A patch of protein surface that mixes oily and charged side chains poses an awkward problem. A binder gains by covering the hydrocarbon, but it pays for every charge it pulls out of water without supplying a partner. The site considered here, on the ribonuclease VapC from Acidobacteriota, is such a patch, with leucine, isoleucine and valine scattered among glutamates, aspartates and arginines.

The target sequence is: MKRAYFDASAIAKLIREEPESLALVEFLEDPMEAVTSGLSEVEVPRALRRYGIEAGDVAEALRGFVVVSIDADIRARASALEPPAMRSLDALHLATAMAIGTDGLQIVTYDDRLAAAARAHGLVVAQPGKVPA

The binder is a 119-residue nanobody, which starts as: QVQLVESGGGLVQAGGSLRLSCAASGSILDSIISGWYRQAPGKQRELVATILLKDSPLYADSVKGRFTISRDNAKNTVYLQMNSLKPEDTAVYYCRHLVKEETINEVYWGQGTQVTVSS

Modelled complex:
Amino acid sequence: MKRAYFDASAIAKLIREEPESLALVEFLEDPMEAVTSGLSEVEVPRALRRYGIEAGDVAEALRGFVVVSIDADIRARASALEPPAMRSLDALHLATAMAIGTDGLQIVTYDDRLAAAARAHGLVVAQPGKVPA
Amino acid sequence: QVQLVESGGGLVQAGGSLRLSCAASGSILDSIISGWYRQAPGKQRELVATILLKDSPLYADSVKGRFTISRDNAKNTVYLQMNSLKPEDTAVYYCRHLVKEETINEVYWGQGTQVTVSS
Repeated sequence: MKRAYFDASAIAKLIREEPESLALVEFLEDPMEAVTSGLSEVEVPRALRRYGIEAGDVAEALRGFVVVSIDADIRARASALEPPAMRSLDALHLATAMAIGTDGLQIVTYDDRLAAAARAHGLVVAQPGKVPA
Repeated sequence: QVQLVESGGGLVQAGGSLRLSCAASGSILDSIISGWYRQAPGKQRELVATILLKDSPLYADSVKGRFTISRDNAKNTVYLQMNSLKPEDTAVYYCRHLVKEETINEVYWGQGTQVTVSS
């Protein structure tokens, strides 16, 4: 069974058309467990507000995901993640992804810092439709 | 469990129009992503049109401006209005729904409906 963790950059492309949206929809053609953090309930509405997308519309869209709360265990994992220079939000995303178990997990993100951090921790990153620079 | 039934295909002259329907058993309100795909003989199945999570439509470049996807939640039905049809649009058209069942996003496909556009 495929499992994927989506950060806000990926979820936004499933709500509003962006260049990668078509490829990302095609990535979802197989059955999978789609997971995200409670951070996405904050980050996605903030990212989409300037396009007139309301927080309630984002909440409706997030029904398609298993939304994992940032509990004490995830906070402790995030605070301990190497390296110390990792940004706190990246650490929270990565800690959440690792807490759900990494077997068969892909990290779906278009954020370069989170992608690099995930790869450095041995996680598989997917960026459907991203054009190399 | 969801069962999908397509209808509205057929033979049409180039420049004509068809409206495809995809009726779903069960509630399509649980559907995360709904879309239409097509497969021409000897080709891979390709995405034609999809409705994103906030009901925003997305189209393949080859059909943009000619096709319109829509949804009627009261009828549990997704439509594809196909205008200005070309022989290149000849294919079997399939609807697809991605549906969250517990923690898994399951994928349901229709049986397909033939669209044939003659010169």

All structures and binding outcomes below come from a predictive model and were not measured. Residues are numbered sequentially along each chain, without an antibody numbering scheme. The nanobody meets the target with its three binding loops, CDR1 to CDR3, and part of its framework. Each step edits the best design so far, called the parent.

Step 1. What does S31V, a swap of serine for valine in CDR1, do?

Result: The modelled interaction is essentially unchanged, and the starting design stays the parent. Neither Ser31 nor Val31 keeps a stable contact with the target, so the added hydrocarbon appears to have nothing to cover. Binder Arg96 loses its hydrogen bond to the backbone of target Leu28, at no evident net cost.

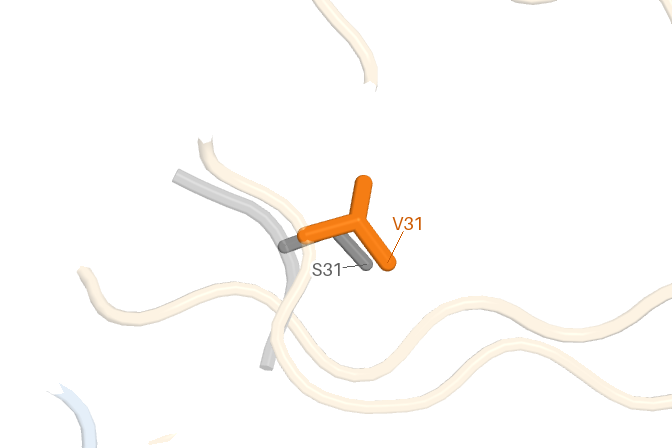
S31V, with the old side chain gray and the new one orange; target residues, blue in the close-ups, are too distant to be drawn here. Only one of the repeated predictions is pictured each time, with dashes for its possible hydrogen bonds; a bond that most other predictions lack is treated as absent in the text.

Step 2. How does I33L, which moves a methyl branch in CDR1, fare?

Result: This is a better predicted binder, and it becomes the parent. Ile33 only grazes target Leu14, Val25 and Leu28, whereas Leu33 settles against Val25. The two side chains have the same atoms, so the gain probably comes from shape: leucine branches farther from the backbone and may reach this hydrophobic helix face more easily.

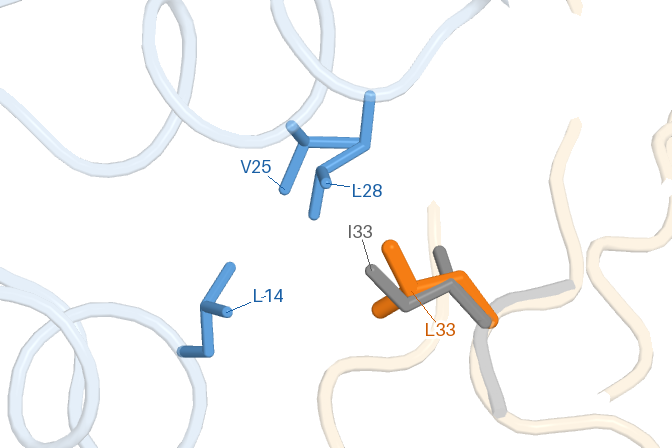
I33L beside target Leu14, Val25 and Leu28.

Step 3. What happens when K100R trades one positive side chain for another in CDR3?

Result: It is level with the parent by the score and is not kept. Lys100 and Arg100 both hydrogen-bond to the backbone of target Arg63 and Phe65 and rest on Gly64. Arginine also reaches target Val66, but either residue seems able to supply what this loop accepts.

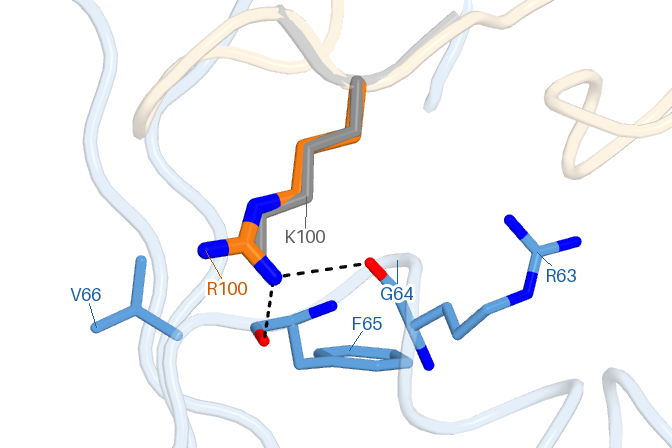
K100R with target Arg63, Gly64, Phe65 and Val66.

Step 4. What comes of L58F, which puts an aromatic ring in CDR2?

Result: The variant is expected to be a much weaker binder, and the parent stands. Leu58 nestles against target Glu17, Ser21 and Leu22, where a loop meets a helix. With Phe58 the binder cannot be placed reliably, so its new contacts are unknown. A broad, rigid ring may simply be a poor match for the space leucine fills.

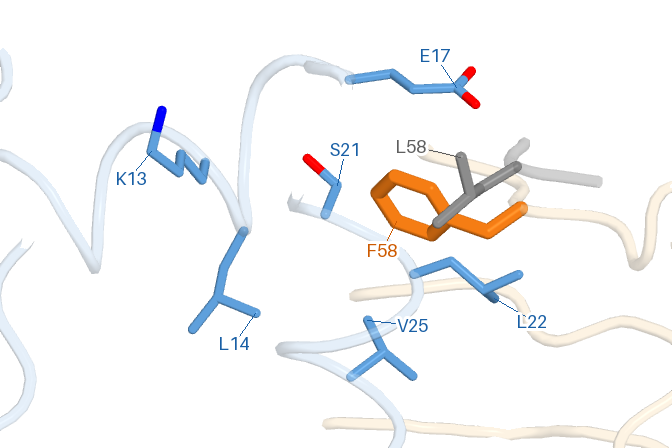
L58F among target residues including Glu17, Ser21 and Leu22.

Step 5. What about L58Q, a polar side chain at the same position?

Result: The modelled interaction gets far weaker, and the edit is dropped. Again no trustworthy arrangement of the complex emerges. Glutamine is close to leucine in size, so bulk alone cannot explain both outcomes. The spot beside target Leu22 probably calls for nonpolar character as well as a particular shape.

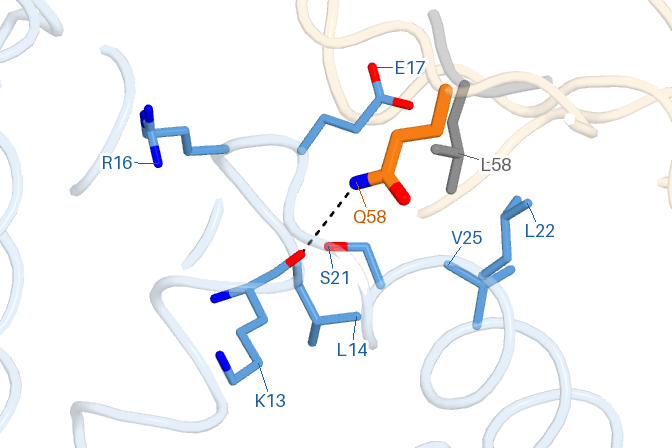
L58Q with nearby target residues, including Glu17, Ser21 and Leu22.

Step 6. How does the design respond to K54R in CDR2?

Result: Predicted binding holds about steady, so the parent is retained. In the parent, Lys54 lies against target Asp57 and Glu60, while Arg54 lies against Asp57 alone. Both bring a positive charge to this acidic stretch of helix, and the form of that charge seems to matter little.

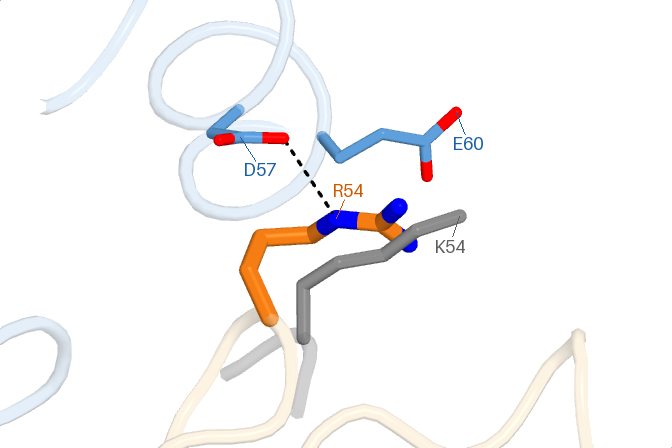
K54R next to target Asp57 and Glu60.

Step 7. Where does L58Y, a ring with a hydroxyl group in CDR2, lead?

Result: It gives a far poorer predicted binder and is discarded. The fit of Leu58 against target Glu17, Ser21 and Leu22 gives way to a complex too uncertain to interpret. Tyrosine, phenylalanine and glutamine together suggest that this position needs a compact, aliphatic side chain.

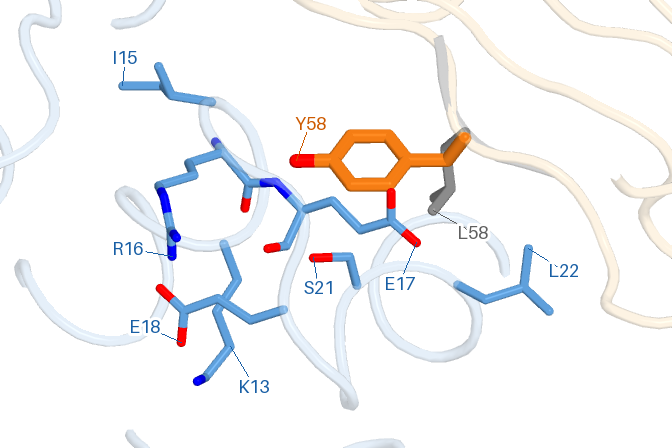
L58Y laid onto the parent's pose, with target residues including Glu17, Ser21 and Leu22.

Step 8. What is the effect of L29R, which adds a charge to CDR1?

Result: The variant is expected to bind about as well as the parent, which stays in place. Binder Leu29 merely brushes target Arg63, and so does Arg29. That such different side chains behave alike suggests a position at the rim, largely exposed to water.

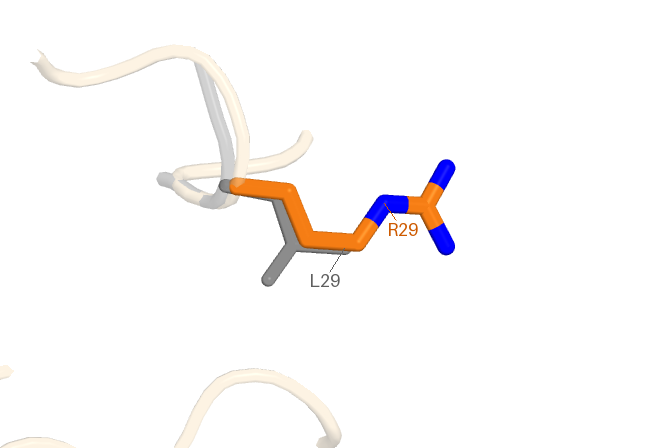
L29R, with no target residue near enough to be shown.

Step 9. How does Y59K, from tyrosine to lysine in CDR2, turn out?

Result: It is far inferior by the score and is not carried forward. Tyr59 makes only glancing contact with target Leu22, and Lys59 has no lasting contact at all. That does not explain so large a drop. The ring might support the nanobody's own structure next to Leu58, but this is conjecture.

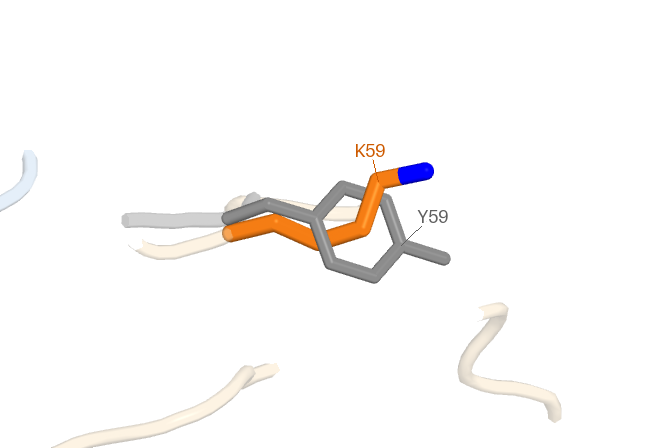
Y59K, with no target residue within drawing distance.

Step 10. What does T103K, a longer and charged side chain in CDR3, change?

Result: The modelled interaction is about as strong as before, and the parent keeps its threonine. Thr103 leans on target Val66, and Lys103 touches both Val66 and Glu33. Lysine beside glutamate looks attractive, but no salt bridge appears, and the extra contact brings no clear benefit.

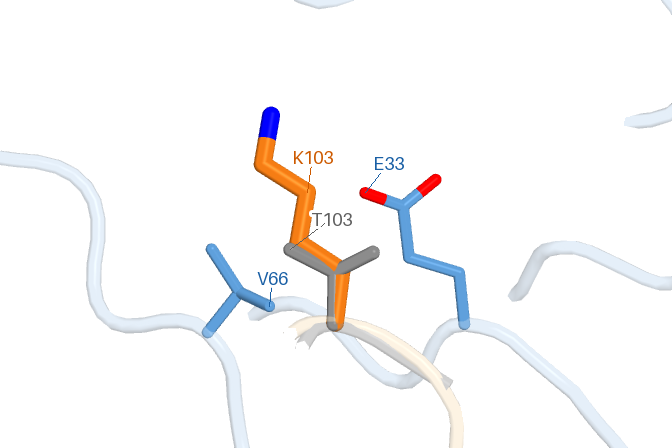
T103K alongside target Glu33 and Val66.

Step 11. What follows from S56E, which places an acid in CDR2?

Result: The modelled interaction gets stronger, and this design is the new parent. Ser56 scarcely reaches target Ile15. The longer Glu56 lies along target Arg16 and Glu17 and hydrogen-bonds to the backbone of Glu17. This brings like charges close together, but the packing, the hydrogen bond and the neighboring positive Arg16 plausibly outweigh the repulsion.

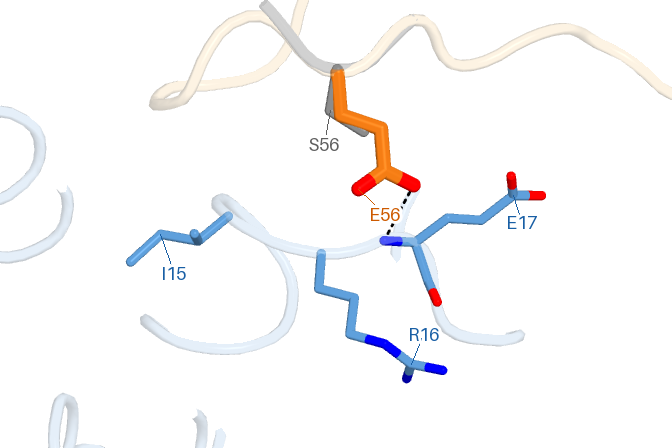
S56E with target Ile15, Arg16 and Glu17.

Step 12. How does I104R, from hydrocarbon to charge in CDR3, compare?

Result: It is a poorer predicted binder, so the parent is unchanged. Ile104 sits against target Met1, Met32 and Glu33. Arg104 keeps Met1 and Glu33 but loses Met32, and binder Thr103 comes away from target Val66. Close nonpolar packing on this strand seems to be worth more than a positive charge near Glu33.

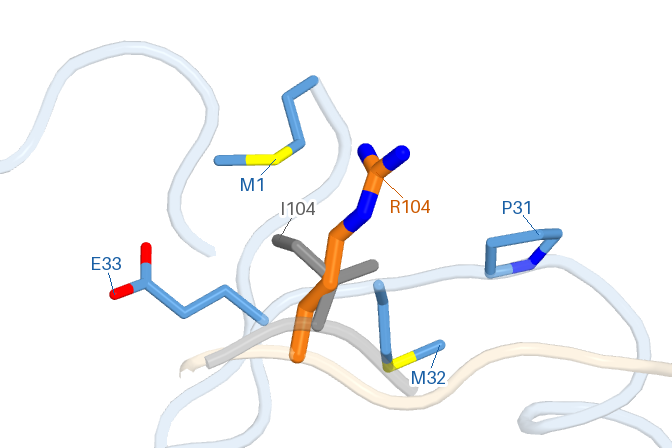
I104R near target Met1, Pro31, Met32 and Glu33.

Step 13. What happens with L98I, an exchange of isomers in CDR3?

Result: The design is expected to be a stronger binder and takes over as parent. Leu98 only skims target Leu28, whereas Ile98 packs against it. Binder Arg96 loses its hydrogen bond to the backbone of that same residue, so the closer hydrophobic fit apparently more than compensates. This swap is the reverse of step 2, showing that the preferred isomer depends on the surroundings.

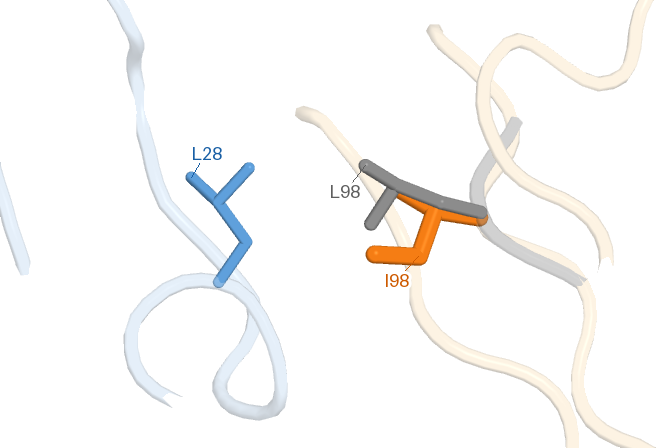
L98I beside target Leu28.

Step 14. And what does the same exchange do in CDR2, as L53I?

Result: The modelled interaction gets weaker, and the edit is left behind. Binder Leu53 contacts target Leu14, Ile15, Ala61 and Phe65, and its backbone hydrogen-bonds to that of Leu14. Isoleucine retains only the Ala61 contact. Elsewhere, binder Asp30 and Ser31 lose backbone hydrogen bonds to target Arg63, and binder Glu56 parts from target Arg16, although binder Leu33 regains contact with target Val25.

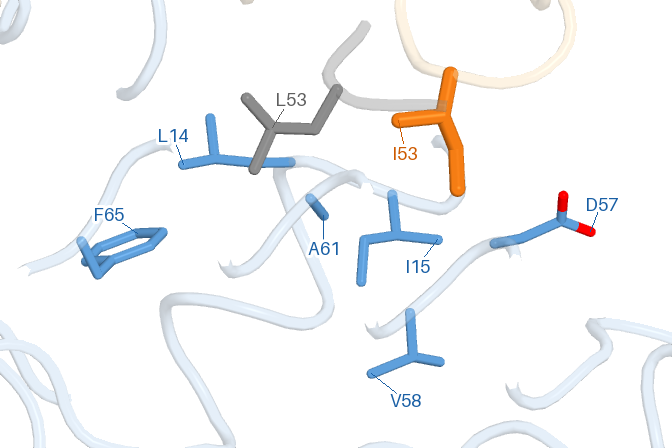
L53I among target residues including Leu14, Ile15, Ala61 and Phe65.

Step 15. How does the smaller valine of L53V do there?

Result: It is inferior by the score, and Leu53 stays. Val53 touches target Asp57, Glu60 and Ala61, giving up Leu14, Ile15, Phe65 and the backbone hydrogen bond. Valine and isoleucine both branch right beside the backbone, which may prevent them from reaching the hydrophobic cluster while keeping the main chains paired.

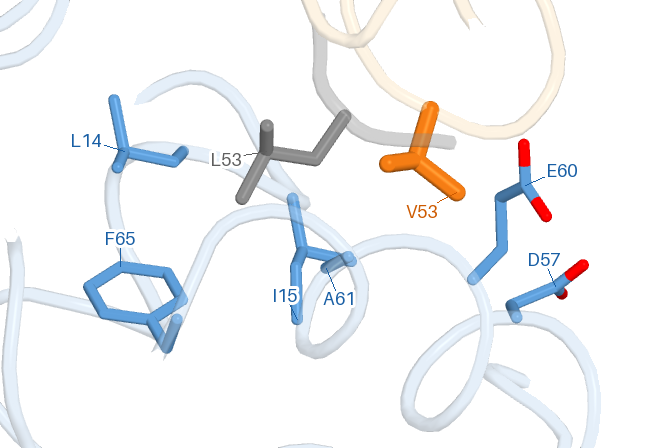
L53V with target Leu14, Ile15, Asp57, Glu60, Ala61 and Phe65.

Step 16. What does I32M, an unbranched side chain in CDR1, bring?

Result: It is a comparable predicted binder and is not adopted. Binder Ile32 covers target Arg63 and Gly64, while methionine covers only Gly64. The backbones of binder Leu29, Asp30 and Ser31 also lose their hydrogen bonds to Arg63, which suggests that those bonds contribute little overall.

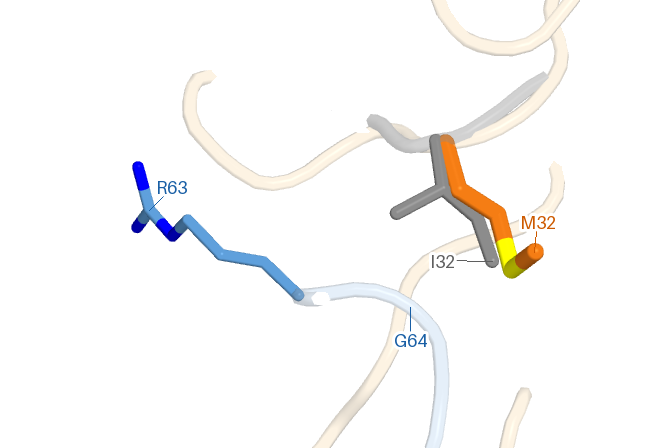
I32M next to target Arg63 and Gly64.

Step 17. What is the outcome of I32L+K54L, which puts leucines in CDR1 and CDR2?

Result: The pair is superior by the score, and both edits enter the parent. Binder Leu32 touches target Arg63 and Gly64, as isoleucine did. Binder Leu54 gives up lysine's salt bridge to target Asp57 but packs more broadly, against target Ile15, Ile53, Asp57, Glu60 and Ala61.

Nearby, binder Glu56 gains a salt bridge to target Arg16, while binder Asp55 comes close to the like charge of target Glu60. Binder Leu29, Asp30 and Lys100 lose hydrogen bonds with target Arg63. The wider packing of Leu54 is a tempting explanation, but neither edit is tested alone, so the credit belongs to the pair.

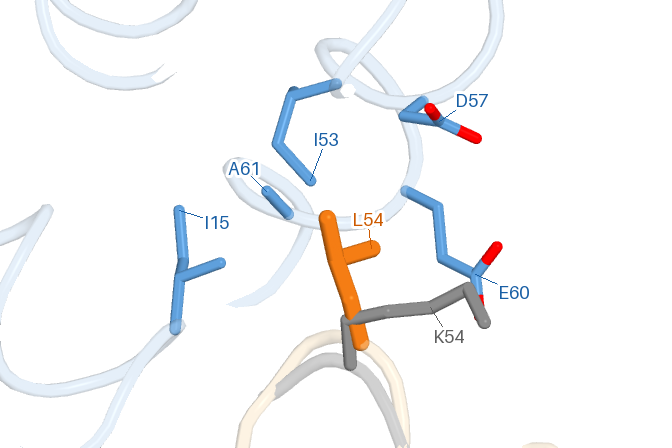
K54L with target Ile15, Ile53, Asp57, Glu60 and Ala61.

The best design overall carries I32L+I33L+K54L+S56E+L98I. It is a far better predicted binder than the starting nanobody, and its interface is modelled with confidence.

Its sequence is: QVQLVESGGGLVQAGGSLRLSCAASGSILDSLLSGWYRQAPGKQRELVATILLLDEPLYADSVKGRFTISRDNAKNTVYLQMNSLKPEDTAVYYCRHIVKEETINEVYWGQGTQVTVSS

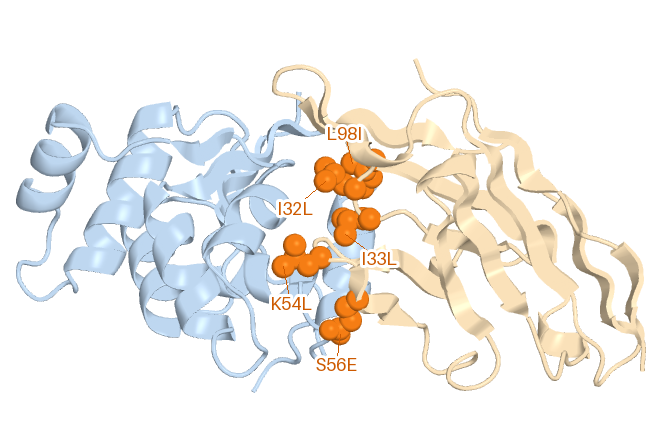
The whole final complex, with the target pale blue, the binder pale orange and the side chains that differ from the start as orange spheres.

So what does this target want from a binder? Despite its many charges, the predictions favor aliphatic side chains of well-matched shape. In CDR2 they favor Leu53 against target Leu14, Ile15 and Ala61, and Leu58 against target Glu17, Ser21 and Leu22. The target helix bearing Val25 and Leu28 suits leucine at binder position 33 and isoleucine at 98, and the strand around target Met32 suits binder Ile104. Leucines at binder positions 32 and 54 are favored as a pair.

Much of the favored polar contact is with the target's backbone. Binder Leu53 and Asn105 pair main chain to main chain with target Leu14 and Met32, respectively, and binder Glu56 bonds to the backbone of target Glu17 while forming a salt bridge with Arg16. Framework residues Tyr37, Leu47 and Lys64 also meet the target, though these, like Asn105, are never varied.

The predictions argue against aromatic rings or glutamine at binder position 58, branching next to the backbone at 53, arginine at 104 and lysine in place of Tyr59, even though that tyrosine hardly meets the target. They are indifferent to the edits tried at 29, 31, 100 and 103. No newly introduced lysine or arginine improves predicted binding to this acid-rich site, so the modelled preference is for a close fit on its nonpolar patches, with the backbone pairing kept intact.